# Reading a nanobody interface with an RlpA-like protein

Target, an RlpA-like double-psi beta-barrel domain-containing protein from Agaricomycetes: MFSTTKLFTLAAAALYASSSLVGVHATQATWYQPNGELGACGAPSQNSDLVVALPASKYDGGDNCWRHIGIHYEGKYVDATVVDMCPGCDDNHIDISEGTFEKLADLGDGIIKITWEYAS

Starting nanobody: QVQLQESGGGLVQAGGSLRLSCAASGYTPGINIMGWYRQAPGKEREFVAAISRVGNPGYADSVKGRFTISRDNAKNTVYLQMNSLKPEDTAVYYCAALLLREKVVYTYWGQGTQVTVSS

Structure prediction before any mutation:
């Protein structure tokens, strides 16, 4: 039928914080427990908070602190705040809080393949 | 190597406002995050607000909507505008600067400034 294309415009354009996003990142997510400790952005986080630790390359010296990311897994979505750096993560790995992970999957899954983009 | 000097503290009535300032000197080109923490008598130091070099702020839930953090990178200065102050906001307020060097975050602290909110 018309598939004249609204598809790509929606996927590309609707987003969002259009100009600053490089696009959707396909990566793995593991989970961690912040345990009320200070992260690399200077704030404490609880295990139930919706927060993420980025690899050093994306932490970018703290410039991405407090930005929000949208994380997609199997039709589920969660918005999480950048609060920390994961020194052991490669560029295709984010470490999300226990609370963030539980919005997407059972903790026992351990590692899930997700996509994410900056939401703010 | 980084020295931080707070100013703007004082005594204010509940519902009032104060503006704190913190100027950084010394080795300042590496400062990535500046922030405010506070400590009330008998309590542990707690996070209040922080701001990235590019202006992204983070706030503790207890101050969100009442406090605003901002920074002037040309002056290496961070500000905390505190509105709708409550007696529970009474504390010594400390400025902090966070520097990332070789994947380690180093924190430098100011001497603190007293804020007292009377009922």
């Amino acid at each position: 039928m018309f598939s004249t294309t609204k598809l790509f415009t929606l996927a590309a354009a609707a987003l969002y914080a259009s100009s600053s996003l490089v696009g959707v990142h396909a990566t793995q997510a593991t989970w961690y427990q912040p345990n009320g400790e200070l992260g690399a952005c200077g704030a404490p986080s609880q295990n139930s908070d919706l927060v993420v630790a980025l690899p050093a390359s994306k932490y970018d010296g703290g410039d991405n602190c407090w930005r929000h990311i949208g994380i997609h897994y199997e039709g589920k979505y969660v918005d999480a705040t950048v609060v920390d750096m994961c020194p052991g993560c490669d560029d295709n790995h984010i470490d999300i809080s226990e609370g963030t992970f539980e919005k997407l999957a059972d903790l026992g899954d351990g590692i899930i393949k997700i996509t994410w983009e900056y939401a703010s | 190597q980084v020295q931080l000097q707070e100013s703007g503290g004082g005594l204010v009535q509940a519902g009032g406002s104060l503006r704190l300032s913190c100027a950084a000197s010394g080795y300042t080109p590496g400062i990535n995050i500046m922030g405010w923490y506070r400590q009330a008598p008998g309590k542990e130091r707690e996070f209040v607000a922080a701001i990235s070099r590019v202006g992204n702020p983070g706030y503790a839930d207890s101050v969100k909507g009442r406090f605003t953090i901002s920074r002037d990178n040309a002056k290496n200065t961070v500000y905390l505008q505190m509105n709708s102050l409550k007696p529970e906001d009474t504390a010594v307020y400390y400025c902090a600067a966070l520097l990332l060097r070789e994947k380690v975050v180093y924190t430098y602290w100011g001497q603190g400034t007293q804020v007292t909110v009377s009922s």

The site includes the target's Ala40 to Pro44, Tyr59, Met85, and a loop from Gly61 to Cys65 that leads into Trp66. The nanobody meets it with its framework and all three binding loops, CDR1 to CDR3. Numbering is sequential along each chain and follows no antibody scheme.

Every complex here is modeled, and every outcome is a prediction rather than a measurement. Each candidate is compared with its parent, the best design so far.

## 1. Ile33Pro, Ser52Val and Arg53Tyr

In CDR1, Ile33 rests against target Gly62 and Cys65. In CDR2, Ser52 grazes target Gly62 and Asp63, and Arg53 forms a salt bridge with that aspartate. What does replacing all three do?

Computed binding is about the same, so the parent stays. Pro33 meets target Cys41, Val52 meets target Gly62, Cys65 and Trp66, and the salt bridge disappears. Gains and losses may cancel.

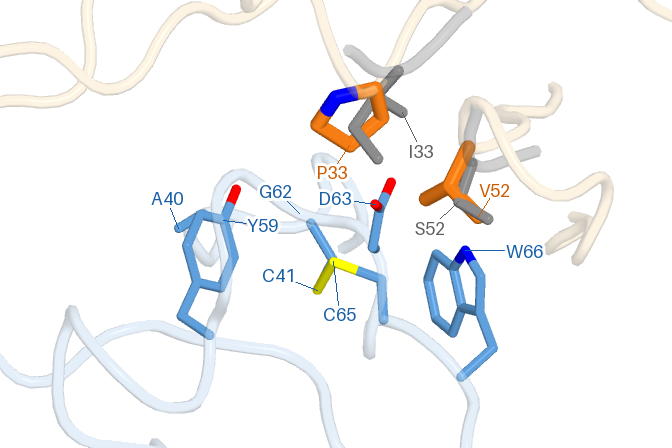
Ile33Pro and Ser52Val near target Cys41, Gly62 and Trp66, with old side chains gray, new ones orange and target residues blue. Throughout, dashed lines are the polar contacts of just the one model drawn; a bond that most other predictions lack is treated as absent in the text.

## 2. Ala50Trp

Ala50 in CDR2 lies against target Trp66. How does tryptophan fare there?

Predicted affinity is far lower. No reliable pose emerges, but a plausible explanation is that an indole ring cannot fit where a methyl group sits.

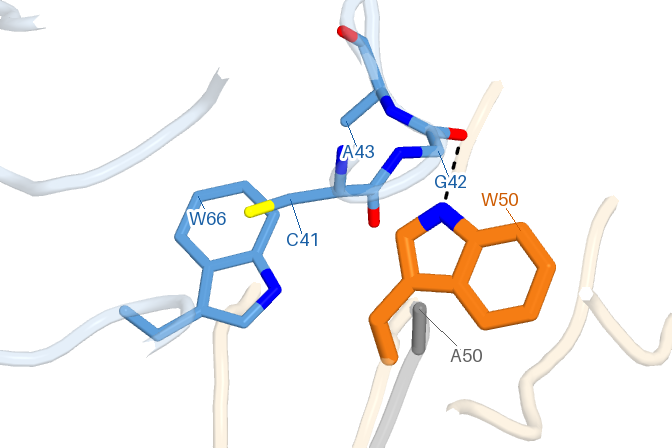
Ala50Trp beside target Gly42 and Trp66.

## 3. Ala50Ile

What if isoleucine takes over Ala50's contact with target Trp66?

Computed binding goes down sharply. Ile50 touches target Gly42 as well as Trp66, so added contact need not help. Both results at this position suggest room for only a small side chain.

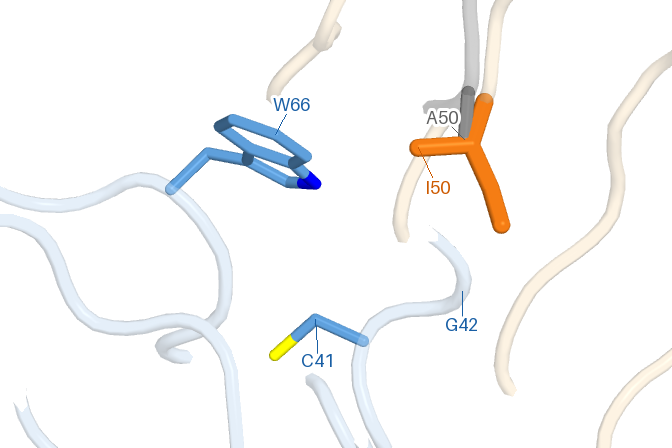
Ala50Ile with target Cys41, Gly42 and Trp66.

## 4. Pro57Thr

Pro57 in CDR2 only brushes target Trp66. What follows from a threonine here?

The replacement is predicted to stabilize the complex, and this candidate becomes the parent. Thr57 touches the tryptophan just as lightly, so contacts do not explain the gain. Removing proline's ring may let the backbone relax.

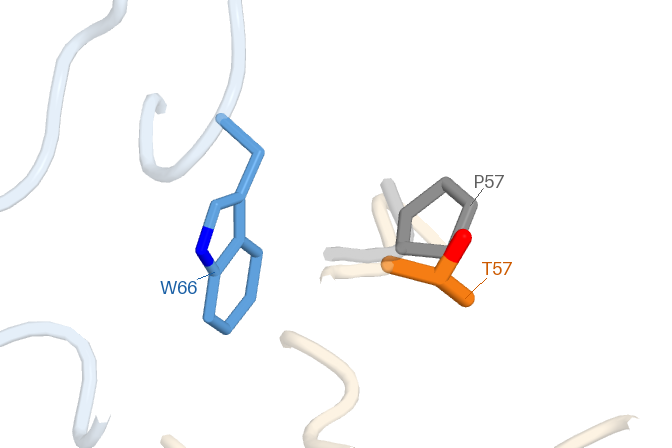
Pro57Thr near target Trp66.

## 5. Asn32Trp, Ile33Leu and Leu98Phe

Asn32 in CDR1 hydrogen-bonds to the backbone of target Gly61, Ile33 contacts target Gly62 and Cys65, and Leu98 in CDR3 skims target Ala40 to Gly42. How do these replacements fare together?

Predicted affinity is much lower. Trp32 still touches target Gly61 but lacks the hydrogen bond, Leu33 meets target Cys41 and Cys65, and Phe98 meets target Gly42. The binder's Leu100 also loses target Met85. The missing bond or added bulk could be responsible, but no single replacement can be blamed.

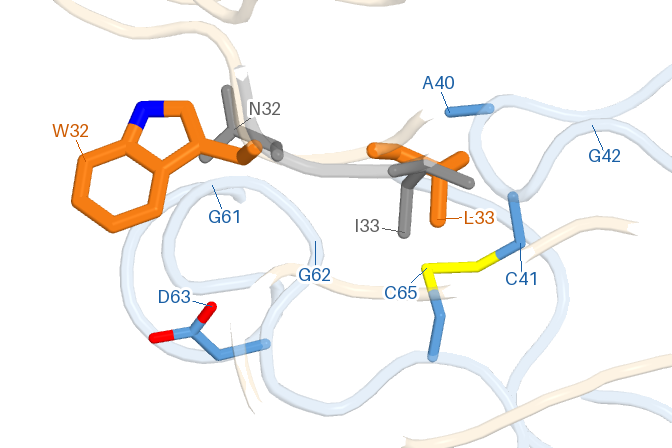
Ile33Leu and Asn32Trp near target Cys41, Gly61 and Cys65.

## 6. Lys103Gly

Lys103 in CDR3 touches target Ala56 and Pro87 and hydrogen-bonds to that proline's backbone. Does removing its side chain matter?

Computed binding is essentially unchanged, and the parent is kept. Gly103 merely grazes target Met85, which suggests that the lysine's contacts add little overall.

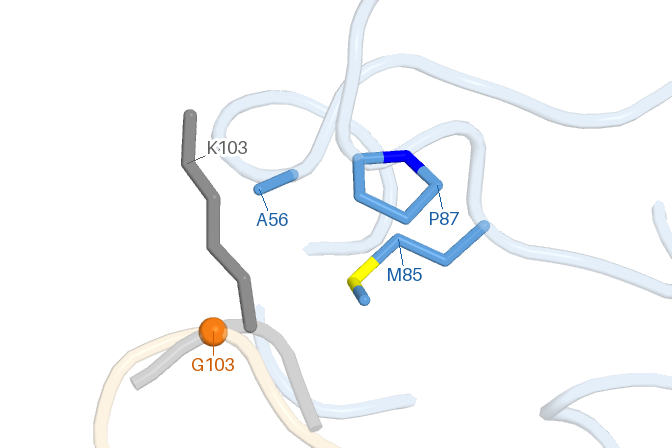
Lys103Gly with target Ala56, Met85 and Pro87.

## 7. Thr57Tyr, Gly58Gln and Leu98Tyr

Thr57 and Gly58 in CDR2 brush target Trp66, while Leu98 skims target Ala40 to Gly42. What do three larger side chains do?

Predicted affinity stays about level, so none is carried forward. Gln58 settles against target Trp66 and Tyr98 against target Gly42, while Tyr57 remains peripheral. Binder Tyr37 gains target Leu38, but binder Leu100 loses target Met85, perhaps offsetting the additions.

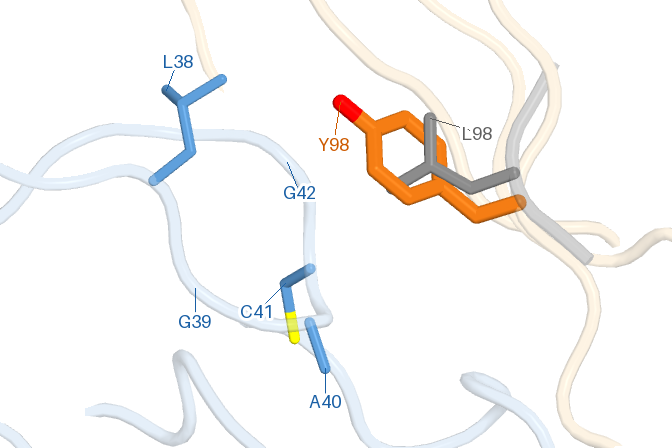
Leu98Tyr beside target Leu38 to Gly42.

## 8. Arg53Ile

Arg53 pairs its positive charge with target Asp63. What happens with isoleucine in its place?

Computed binding goes down. Ile53 hardly reaches the aspartate. Losing the salt bridge may contribute, although candidate 1 loses it without a net penalty; a branched, nonpolar side chain may simply suit this polar spot poorly.

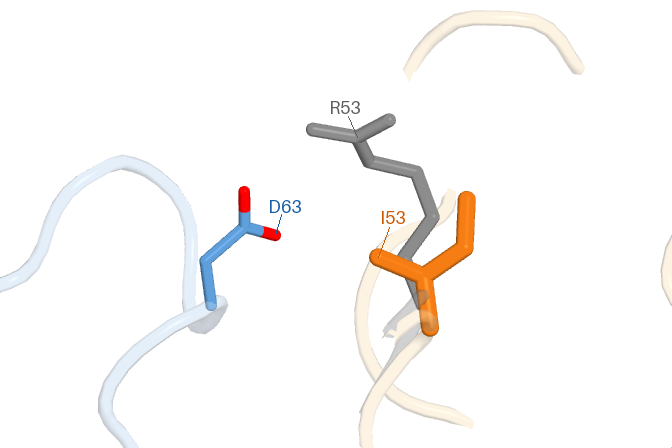
Arg53Ile near target Asp63.

## 9. Ile33Arg

Ile33 sits against target Gly62 and Cys65. How does the complex respond to arginine?

This replacement is predicted to destabilize it severely. The binder has no dependable pose from which to read contacts. A long, charged side chain is probably hard to bury here.

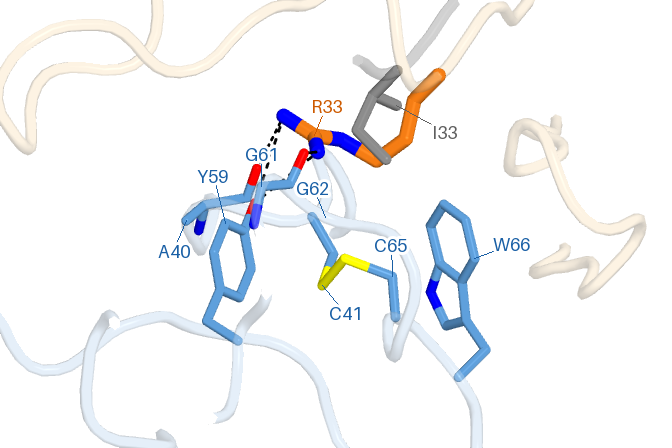
Ile33Arg among target Cys41, Gly62 and Cys65.

## 10. Ile33Phe

Phenylalanine is hydrophobic, like Ile33. What happens when it faces target Gly62 and Cys65?

Predicted affinity is far lower, again without a trustworthy pose. Hydrophobicity alone seems insufficient, and the rigid ring may be too wide.

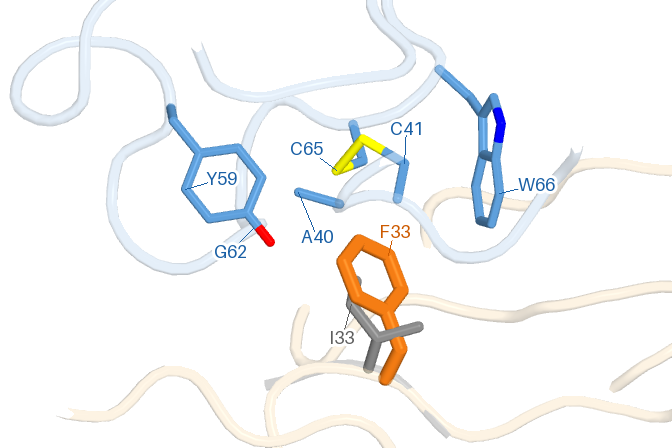
Ile33Phe near target Gly62, Cys65 and Trp66.

## 11. Ile33Met

Methionine is unbranched and flexible. How does it compare with Ile33 against target Gly62 and Cys65?

Computed binding goes down steeply. Met33 keeps both contacts and adds target Cys41, so lost contacts are not the explanation. Its length, or the cost of ordering a flexible chain, may be.

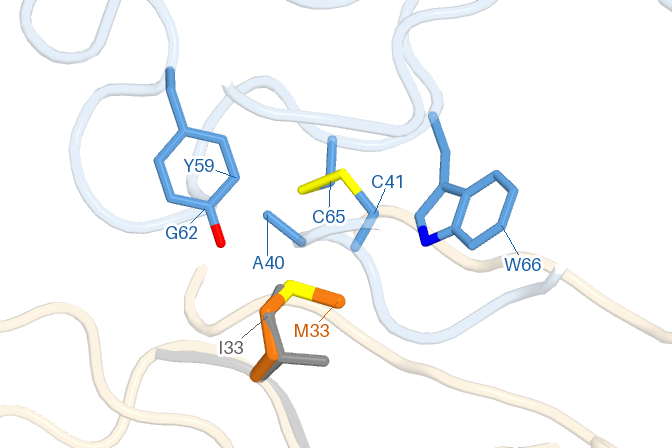
Ile33Met near target Cys41, Gly62 and Cys65, with the old binder laid onto the new pose.

## 12. Ser52Asn

Ser52 makes only glancing contact with target Gly62 and Asp63. What does asparagine change?

Predicted affinity is higher, making this the new parent. Asn52 hydrogen-bonds to the backbone of target Gly62, Asp63 and Cys65. Binder Asn32 gains a hydrogen bond to target Asp63 as binder Asn56 loses its own, and Ile33 reaches target Cys41. The longer side chain, with an amide that both donates and accepts hydrogen bonds, likely spans a gap that serine cannot.

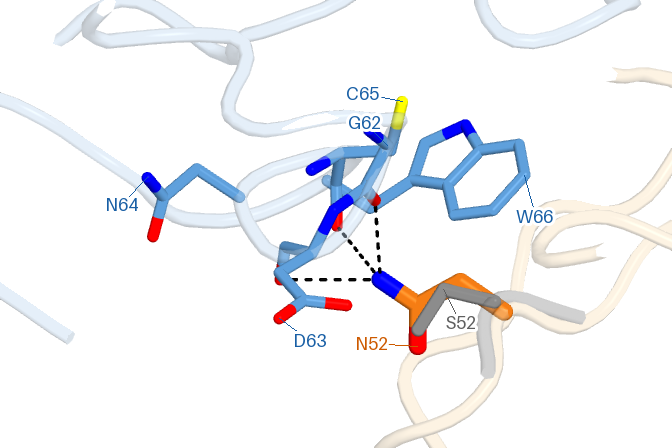
Ser52Asn beside target Gly62 to Trp66.

## 13. Ile31Val, Gly58Ala and Leu100Phe

Ile31 in CDR1 has no lasting target contact, Gly58 brushes target Trp66, and Leu100 in CDR3 lies against target Tyr59, Gly61 and Met85. What is the combined effect of replacing them?

Computed binding goes up, and all three replacements join the parent. Val31 still lacks a steady contact, Ala58 rests on target Trp66, and Phe100 keeps leucine's partners. Binder Val105 gains target Tyr59, while Ile33 loses target Gly62 and Asn52 loses its bond to target Cys65. The added methyl and aromatic ring may improve the fit, but their contributions cannot be separated.

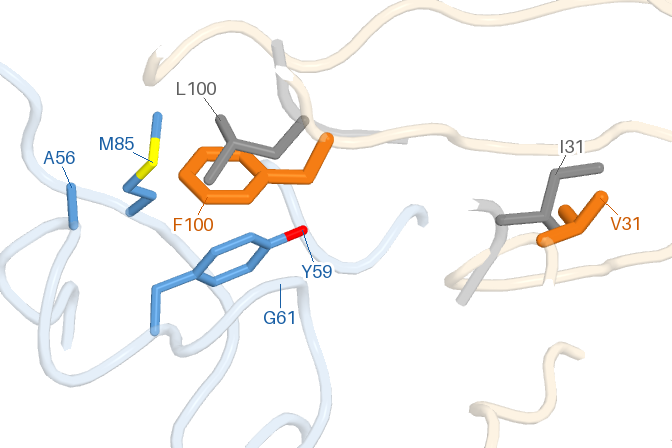
Leu100Phe and Ile31Val with target Tyr59, Gly61 and Met85.

## 14. Ile33Val, Ile51Pro and Val105Ile

Ile33 now contacts target Cys41, Ile51 in CDR2 grazes target Trp66, and Val105 in CDR3 touches target Tyr59. How does this set of replacements compare?

It is predicted to destabilize the complex greatly. Val33 touches target Cys41 and Gly62, Ile105 shifts to target Ala40, and Pro51 makes little contact. Backbone hydrogen bonds to target Gly62 and Cys65 are lost by binder Asn52 and Asn56 respectively, though Asn52 regains its bond to that cysteine. Proline may distort CDR2, but its effect is not isolated.

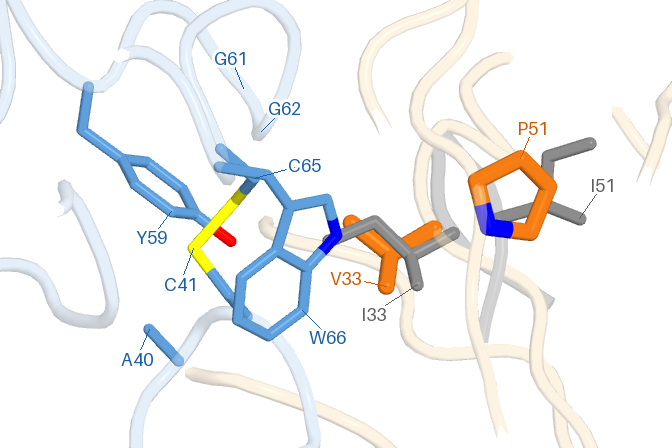
Ile33Val and Ile51Pro near target Cys41, Gly62 and Trp66.

## 15. Ile33Glu

What happens when glutamate replaces Ile33 against target Cys41?

Predicted affinity is lower. Glu33 touches target Cys41 and Trp66, binder Leu98 gains the same cysteine, and Asn52 bonds to target Cys65 again. The cost of shielding a carboxylate from water probably outweighs these additions.

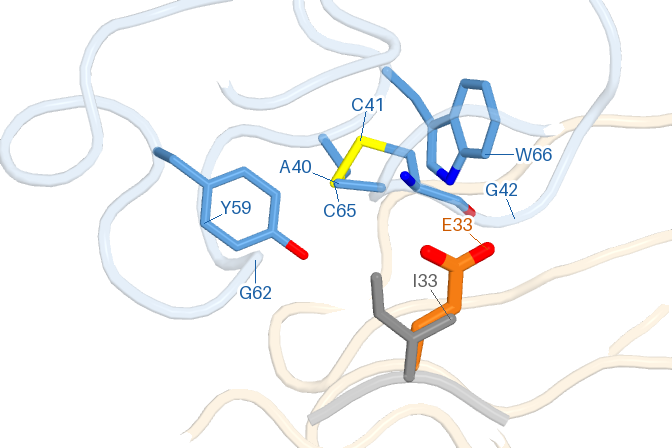
Ile33Glu among target Cys41, Cys65 and Trp66.

## 16. Arg53Lys

Arg53 forms its salt bridge with target Asp63. How does lysine, also positive, compare?

Computed binding holds about steady, and the parent stays. Lys53 scarcely touches the aspartate, while binder Ile33 gains target Trp66. A close salt bridge therefore seems dispensable, and lysine's charge or flexibility may explain why it is tolerated where isoleucine is not.

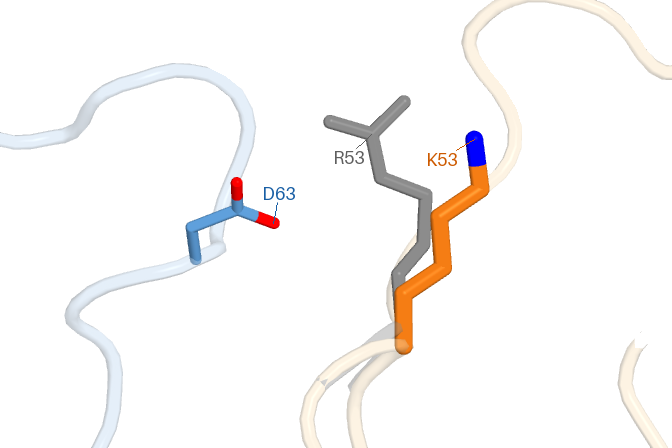
Arg53Lys beside target Asp63.

## The best design and what this target favors

Candidate 13 ranks best, with predicted affinity far higher than the starting nanobody's. It carries Ile31Val, Ser52Asn, Pro57Thr, Gly58Ala and Leu100Phe.

Its sequence: QVQLQESGGGLVQAGGSLRLSCAASGYTPGVNIMGWYRQAPGKEREFVAAINRVGNTAYADSVKGRFTISRDNAKNTVYLQMNSLKPEDTAVYYCAALLFREKVVYTYWGQGTQVTVSS

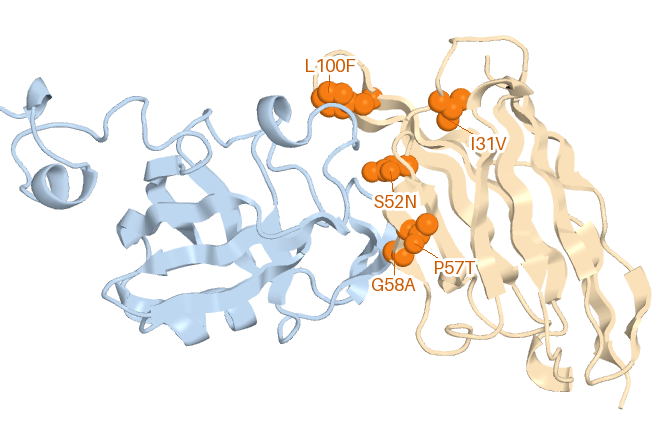
The whole final complex, with the target pale blue, the binder pale orange and side chains that differ from the start as orange spheres.

The predictions favor polar side chains that reach the backbone of the target's Gly61 to Cys65 loop. Binder Asn32, Asn52 and Asn56 do this, with the clearest evidence for Asn52. Opposite target Asp63, position 53 accepts arginine or lysine.

Around target Trp66, they favor a small alanine at binder position 50 and threonine over proline at 57. Binder Ala58 on that tryptophan and Phe100 against target Tyr59 and Met85 are supported only as a group with Val31. Framework Tyr37 and Phe47 cover the strand around target Gly42, though neither is varied.

At binder position 33, compact, nonpolar isoleucine outranks every single replacement tried. The predictions argue against long, aromatic or charged side chains there, against bulk at 50 and isoleucine at 53, and, less certainly, against proline at 51.